# Redesigning a minibinder for a DUF4256 protein

The target was a bacterial DUF4256 domain-containing protein.

Target sequence: MTKKELTPAEQNNCIQILKERFEKNMHRHQDLDWQKIEERIINQPEKIWSLHQMEITGGEPDVIFYNDKTDEYYFVDCSAESPKERRSLAYDYEGQTSRKEHQPKNNAIDVAKSMKIELLTEEEYRLLQAVEIVDQKTSSWLKTPEKIRELGGSLFGDYRYGTVFIYHNGAQSYYAARGFRGILKV

Starting binder: GSSSSAAAAEGLSPEARELFFRLQSALIRFVAEYEPPEEAEFHAKQIRKMDVENLLDYAKMSLHAARVLGLENIPVVREIRRLYRELRRELQ

All structures and binding changes were computed, not measured, and reflect how a structure prediction model judged each interface.

## F30->Y/N54->D

Binder F30, on helix 2, rested against target Y161, and binder N54, on helix 4, against target Y175. The mutant bearing F30->Y/N54->D was predicted to underperform the starting design, which was kept. Y30 preserved its contact, but D54 had no stable partner, suggesting that the aspartate was the costlier change.

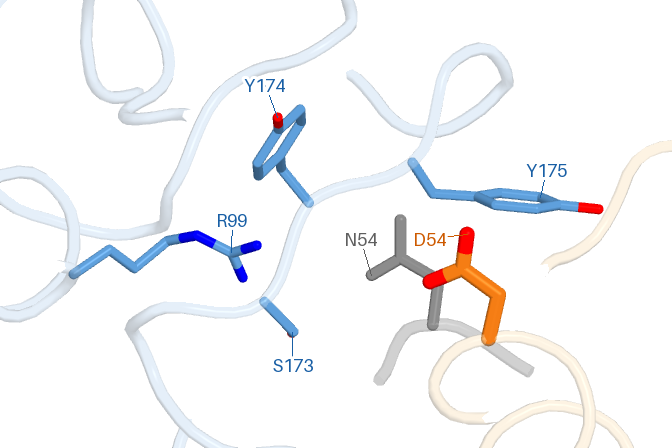
N54->D near target R99, Y174 and Y175, with the old side chain gray, the new one orange and target residues blue. Dashes in these pictures mark polar contacts in a single prediction; the text follows the consensus of the predictions, so the two can differ.

## V31->D/M61->N

Binder V31 (helix 2) only grazed target R160 and Y161, while binder M61 (helix 4) lay on target strand residues F156 and Y167. For V31->D/M61->N, predicted binding was higher, and both changes were carried forward. D31 formed a salt bridge with R160 and a hydrogen bond to Y161, while N61 kept methionine's partners. The new charge pair was a plausible cause, though neither change was tested alone.

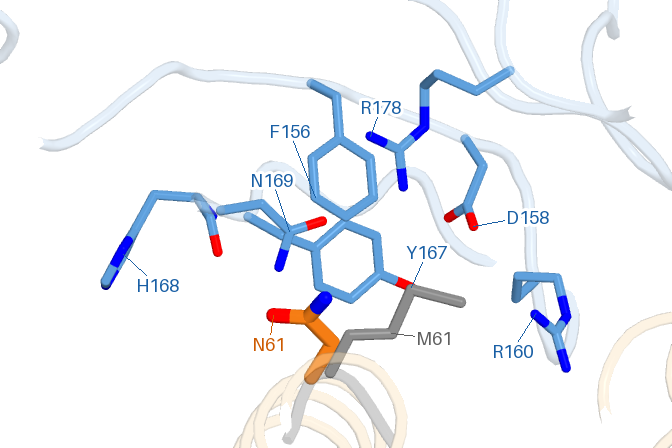
M61->N among target F156, Y167, H168 and N169.

## D57->G

Binder D57, on helix 4, touched target N169. On this prediction, D57->G would make binding far weaker, and it was dropped. The mutant could not be placed confidently on the target. Glycine lacks a side chain and favors a flexible backbone, so it may have both removed a contact and loosened the helix.

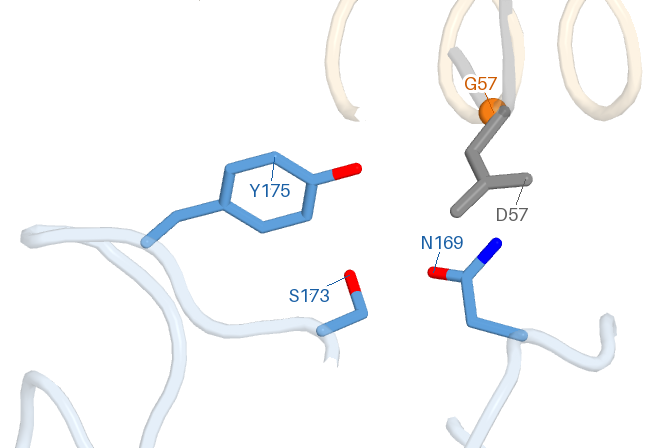
D57->G laid onto the earlier design's pose, near target N169, S173 and Y175.

## A65->T

Binder A65, also on helix 4, nestled against target Y161 and F165. The binder bearing A65->T fell far short of the best design so far in the prediction. T65 merely brushed target A177, and binder F30 and D31 lost their hold around target Y161 and R160. The branched threonine probably did not fit where a methyl group had, displacing the binder.

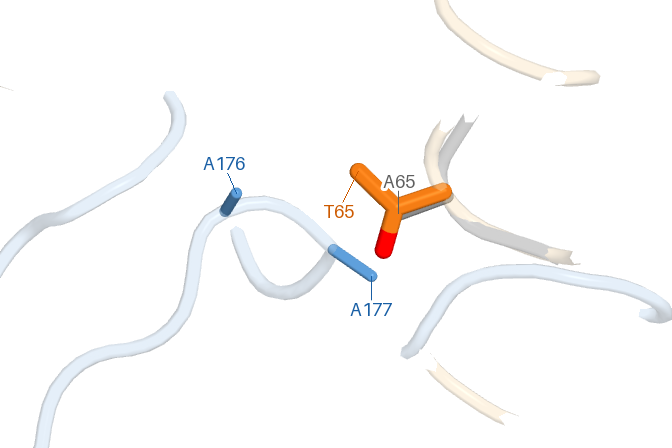
A65->T near target A176 and A177, with the old binder laid onto the new pose.

## E39->Y

Binder E39, on helix 3, leaned on target loop residue Q136. For E39->Y, modelled binding was higher, and the change was kept. Y39 hydrogen-bonded to Q136 and lay against both it and target K137. The ring likely gave these long side chains a broader surface to rest on.

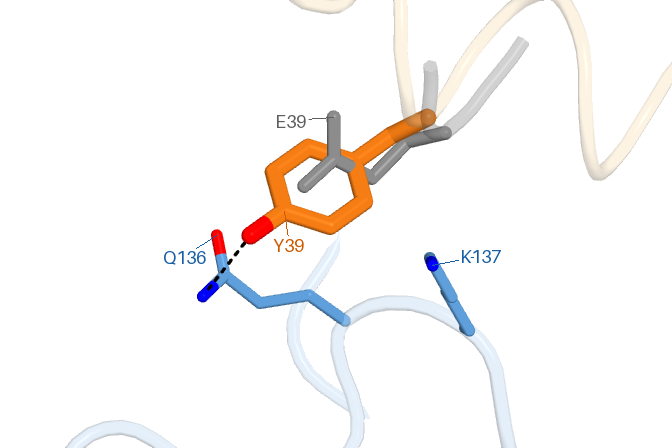
E39->Y beside target Q136 and K137.

## Y39->E/K45->E/N61->M/P75->E

Binder Y39 engaged target Q136 and K137, and binder N61 touched target F156 and Y167 while hydrogen-bonding to N169. Binder K45 (helix 3) and P75 (helix 5) had no lasting contacts. On this prediction, Y39->E/K45->E/N61->M/P75->E would weaken binding, so it was set aside. The hydrogen bonds from positions 39 and 61 disappeared, which may explain the decline, although the distant changes could also have contributed.

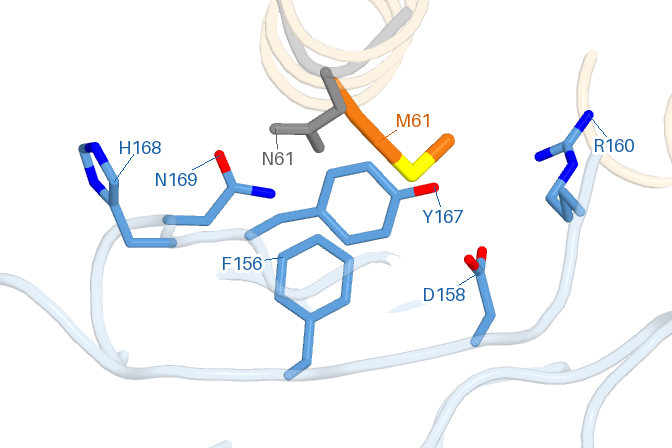
N61->M near target F156, Y167 and N169.

## D31->L/F42->D

Binder D31 bonded to target R160 and Y161, and binder F42 (helix 3) covered target K137 and A177. The D31->L/F42->D mutant was predicted to underperform the best design so far by a wide margin. R160 lost its salt bridges to binder positions 31 and 35 and its hydrogen bond to binder Y58, while D42 no longer reached A177. Unravelling the network around this arginine probably mattered, but so might losing the ring.

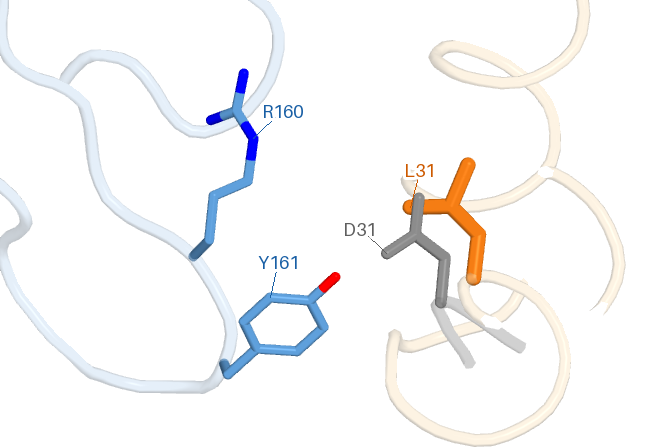
D31->L beside target R160 and Y161.

## D31->E/Y34->F/N61->D/L69->R

Binder D31, Y34 (helix 2) and L69 (helix 4) surrounded target Y161, with L69 also meeting target F165, and binder N61 sat by target F156, Y167 and N169. For D31->E/Y34->F/N61->D/L69->R, computed binding was far lower, and nothing was kept. No reliable pose emerged, so contacts could not identify the cause. Placing a charged arginine on an aromatic patch was one suspect.

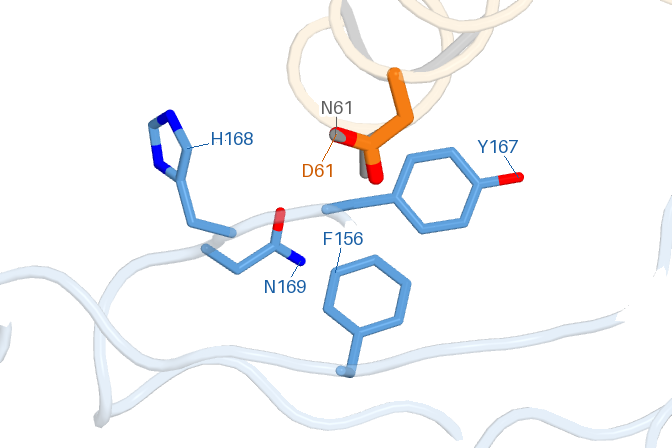
N61->D laid onto the earlier design's pose, near target F156, Y167 and N169.

## Q46->E/N54->Q/S62->T/H64->Y

Binder Q46 (helix 3) had no stable partner. Along binder helix 4, N54 met target Y175, S62 skimmed target Y161, and H64 touched target Y167 and hydrogen-bonded to the backbone of target I166. On this prediction, Q46->E/N54->Q/S62->T/H64->Y would make binding stronger, and all four changes were carried forward.

Q54 added a hydrogen bond to the backbone of target Y174, while Y64 stayed against Y167 without the bond to I166. E46 and T62 made only glancing contact. Glutamine's reach or tyrosine's larger ring may have helped, but their effects were not separated.

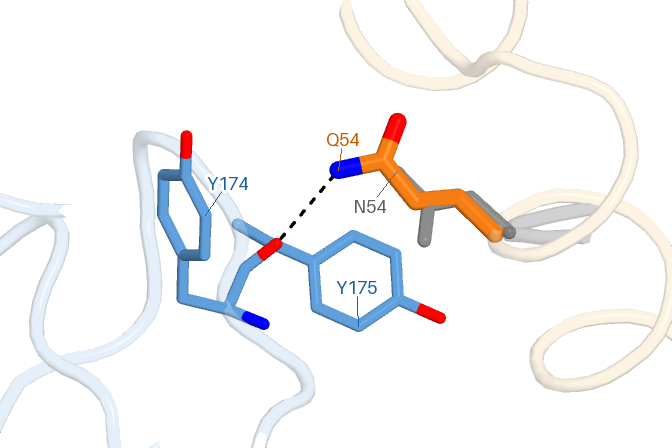
N54->Q beside target Y174 and Y175.

## Y39->L/Q54->N

Binder Y39 hydrogen-bonded to target Q136, and binder Q54 to the backbone of target Y174. The binder bearing Y39->L/Q54->N was predicted to perform like the best design so far and did not replace it. Both bonds vanished, but L39 still lay against target Q136 and K137, and N54 kept target Y175 while bonding to target R99. Neither lost bond appeared essential.

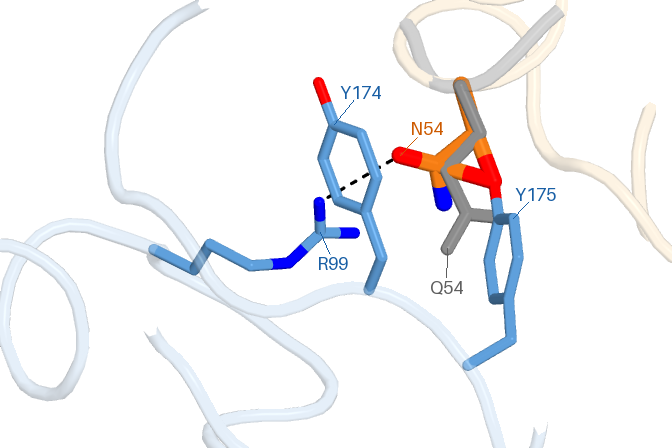
Q54->N near target R99, Y174 and Y175.

## F30->K/D57->H

Binder F30 pressed against target Y161, while binder D57 now only brushed target N169, S173 and Y175. For F30->K/D57->H, expected binding was far lower, and the mutant was dropped. H57 remained peripheral. K30 hydrogen-bonded to Y161, but binder D31 and Y34 lost their contacts, suggesting that the cluster around that target ring had been disrupted.

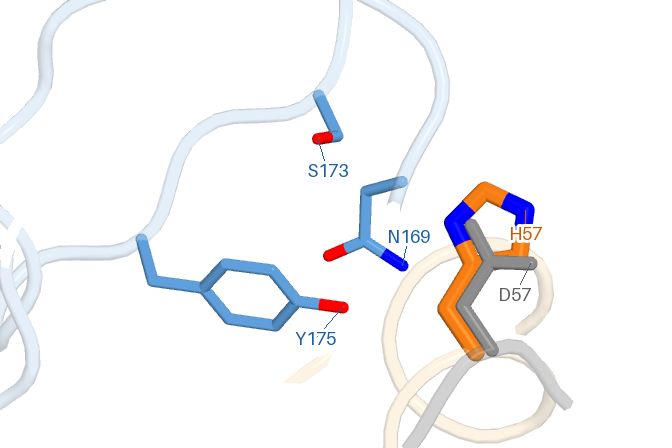
D57->H near target N169, S173 and Y175.

## E35->K/D57->H

Binder E35, in a loop, formed a salt bridge with target R160 and a hydrogen bond to the backbone of target Y161, while binder D57 lay loosely by target N169. On this prediction, E35->K/D57->H would make binding far weaker, and it was discarded. K35 put a positive charge beside R160, and binder D31 lost its bonds. Repulsion was a likely cause, but H57, here touching N169, was shared with the previous mutant and could have harmed both.

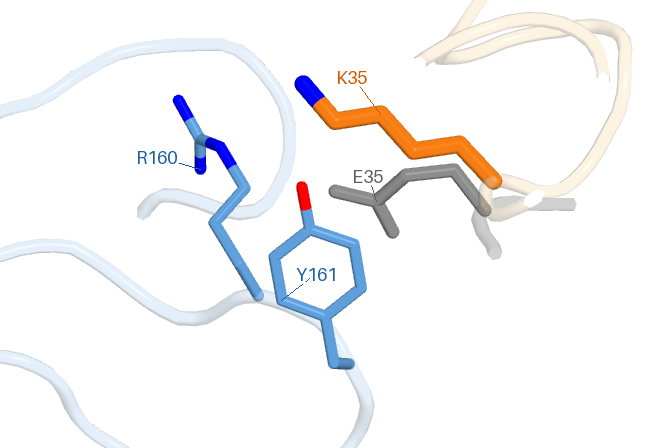
E35->K beside target R160 and Y161.

## D57->E/N61->D

Binder D57 hardly reached target N169, S173 and Y175, and binder N61 touched target Y167. In the model, the D57->E/N61->D mutant roughly matched the best design so far, which was retained. E57 hydrogen-bonded to target S173, Y175 and the G170 backbone, and D61 to target N169. The cost of stripping water from the carboxylates may have offset these bonds.

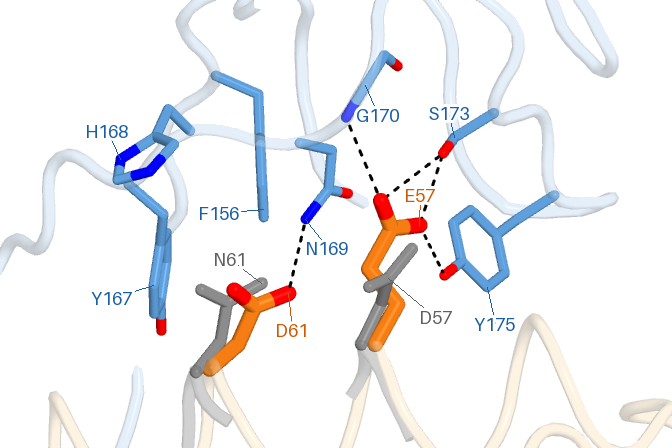
D57->E/N61->D among target Y167, N169, G170, S173 and Y175.

## Y39->L

Binder Y39 lay along target Q136 and K137, hydrogen-bonding to the former. For Y39->L alone, predicted binding was steady, and tyrosine stayed. Leucine touched both residues without the hydrogen bond. Tyrosine's earlier advantage over glutamate therefore probably came from nonpolar surface or removal of the charge.

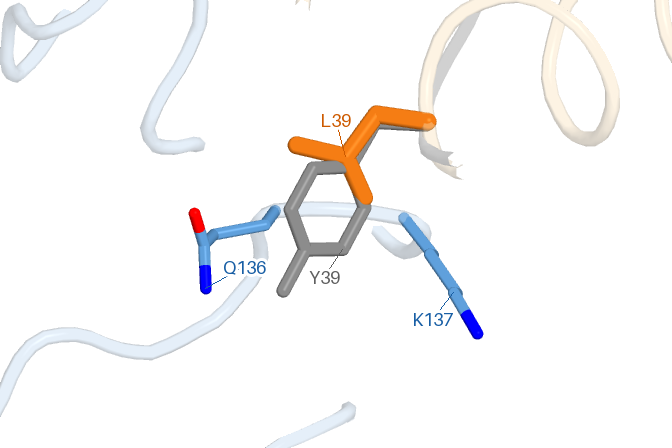
Y39->L beside target Q136 and K137.

## F30->A/D57->L

Binder F30 met target Y161, and binder D57 grazed target N169, S173 and Y175. On this prediction, F30->A/D57->L would make binding weaker, so it was not kept. L57 settled against N169, but A30 made no lasting contact, and binder A65 also lost Y161. Poorer coverage of that ring was a plausible reason, though the leucine may have contributed.

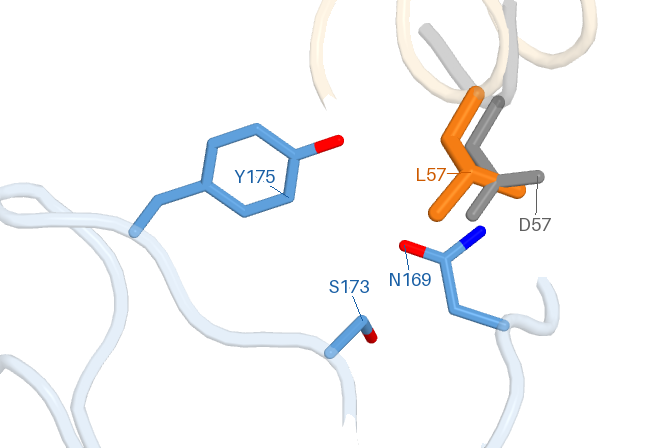
D57->L near target N169, S173 and Y175.

## E35->D/Q54->D/Y64->L/A65->K

Binder E35 paired with target R160, Q54 with target Y174 and Y175, Y64 with target Y167, and A65 with target Y161 and F165. The binder bearing E35->D/Q54->D/Y64->L/A65->K was predicted to trail the best design so far badly. L64 kept its contact and D54 gained a salt bridge to target R99, but R160 lost its bridges to binder positions 31 and 35 and faced the like charge of K65. As with threonine, crowding at position 65 was a likely contributor.

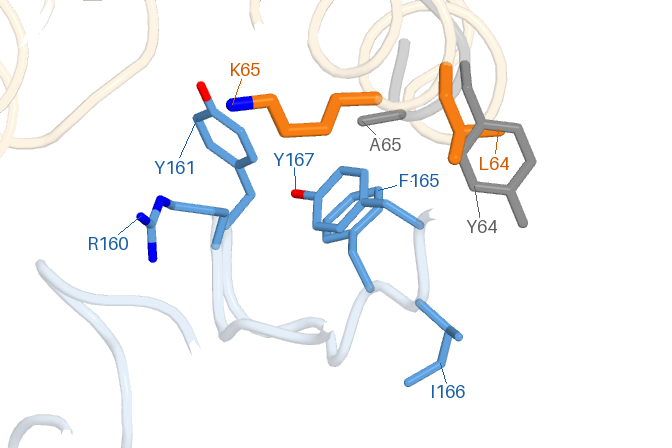
Y64->L/A65->K near target R160, Y161, F165 and Y167.

## The final design and what the predictions favored

The best design overall carried V31->D/E39->Y/Q46->E/N54->Q/M61->N/S62->T/H64->Y. It had a confidently modelled interface and was predicted to bind far better than the start.

Final binder: GSSSSAAAAEGLSPEARELFFRLQSALIRFDAEYEPPEYAEFHAKEIRKMDVEQLLDYAKNTLYAARVLGLENIPVVREIRRLYRELRRELQ

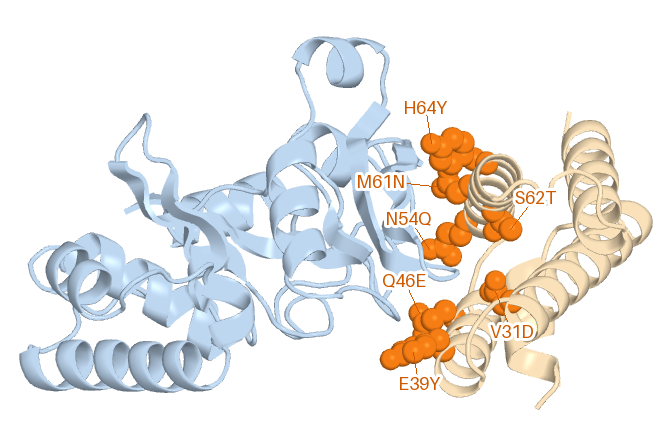
The final complex, with the target pale blue, the binder pale orange and side chains that differ from the start as orange spheres.

The predictions favored a binder built around target R160 and Y161. Acidic binder residues D31 and E35 paired with the arginine, supported by hydrogen bonds from binder H43 and Y58. Binder F30, Y34, V68, L69 and a small A65 covered the aromatic patch formed by target Y161 and F165.

At target Q136 and K137, tyrosine or leucine suited binder position 39, alongside binder E38 and F42. Either glutamine or asparagine served at binder position 54 against target Y175. Binder position 57 fared best when acidic, and extra hydrogen bonds did not guarantee a predicted gain.

The clearest things to avoid in the binder were glycine at 57 and threonine at 65, each tested alone. Combined mutants also argued against positive charges near target R160, removing the acid at binder position 31, and giving up the ring at binder position 30.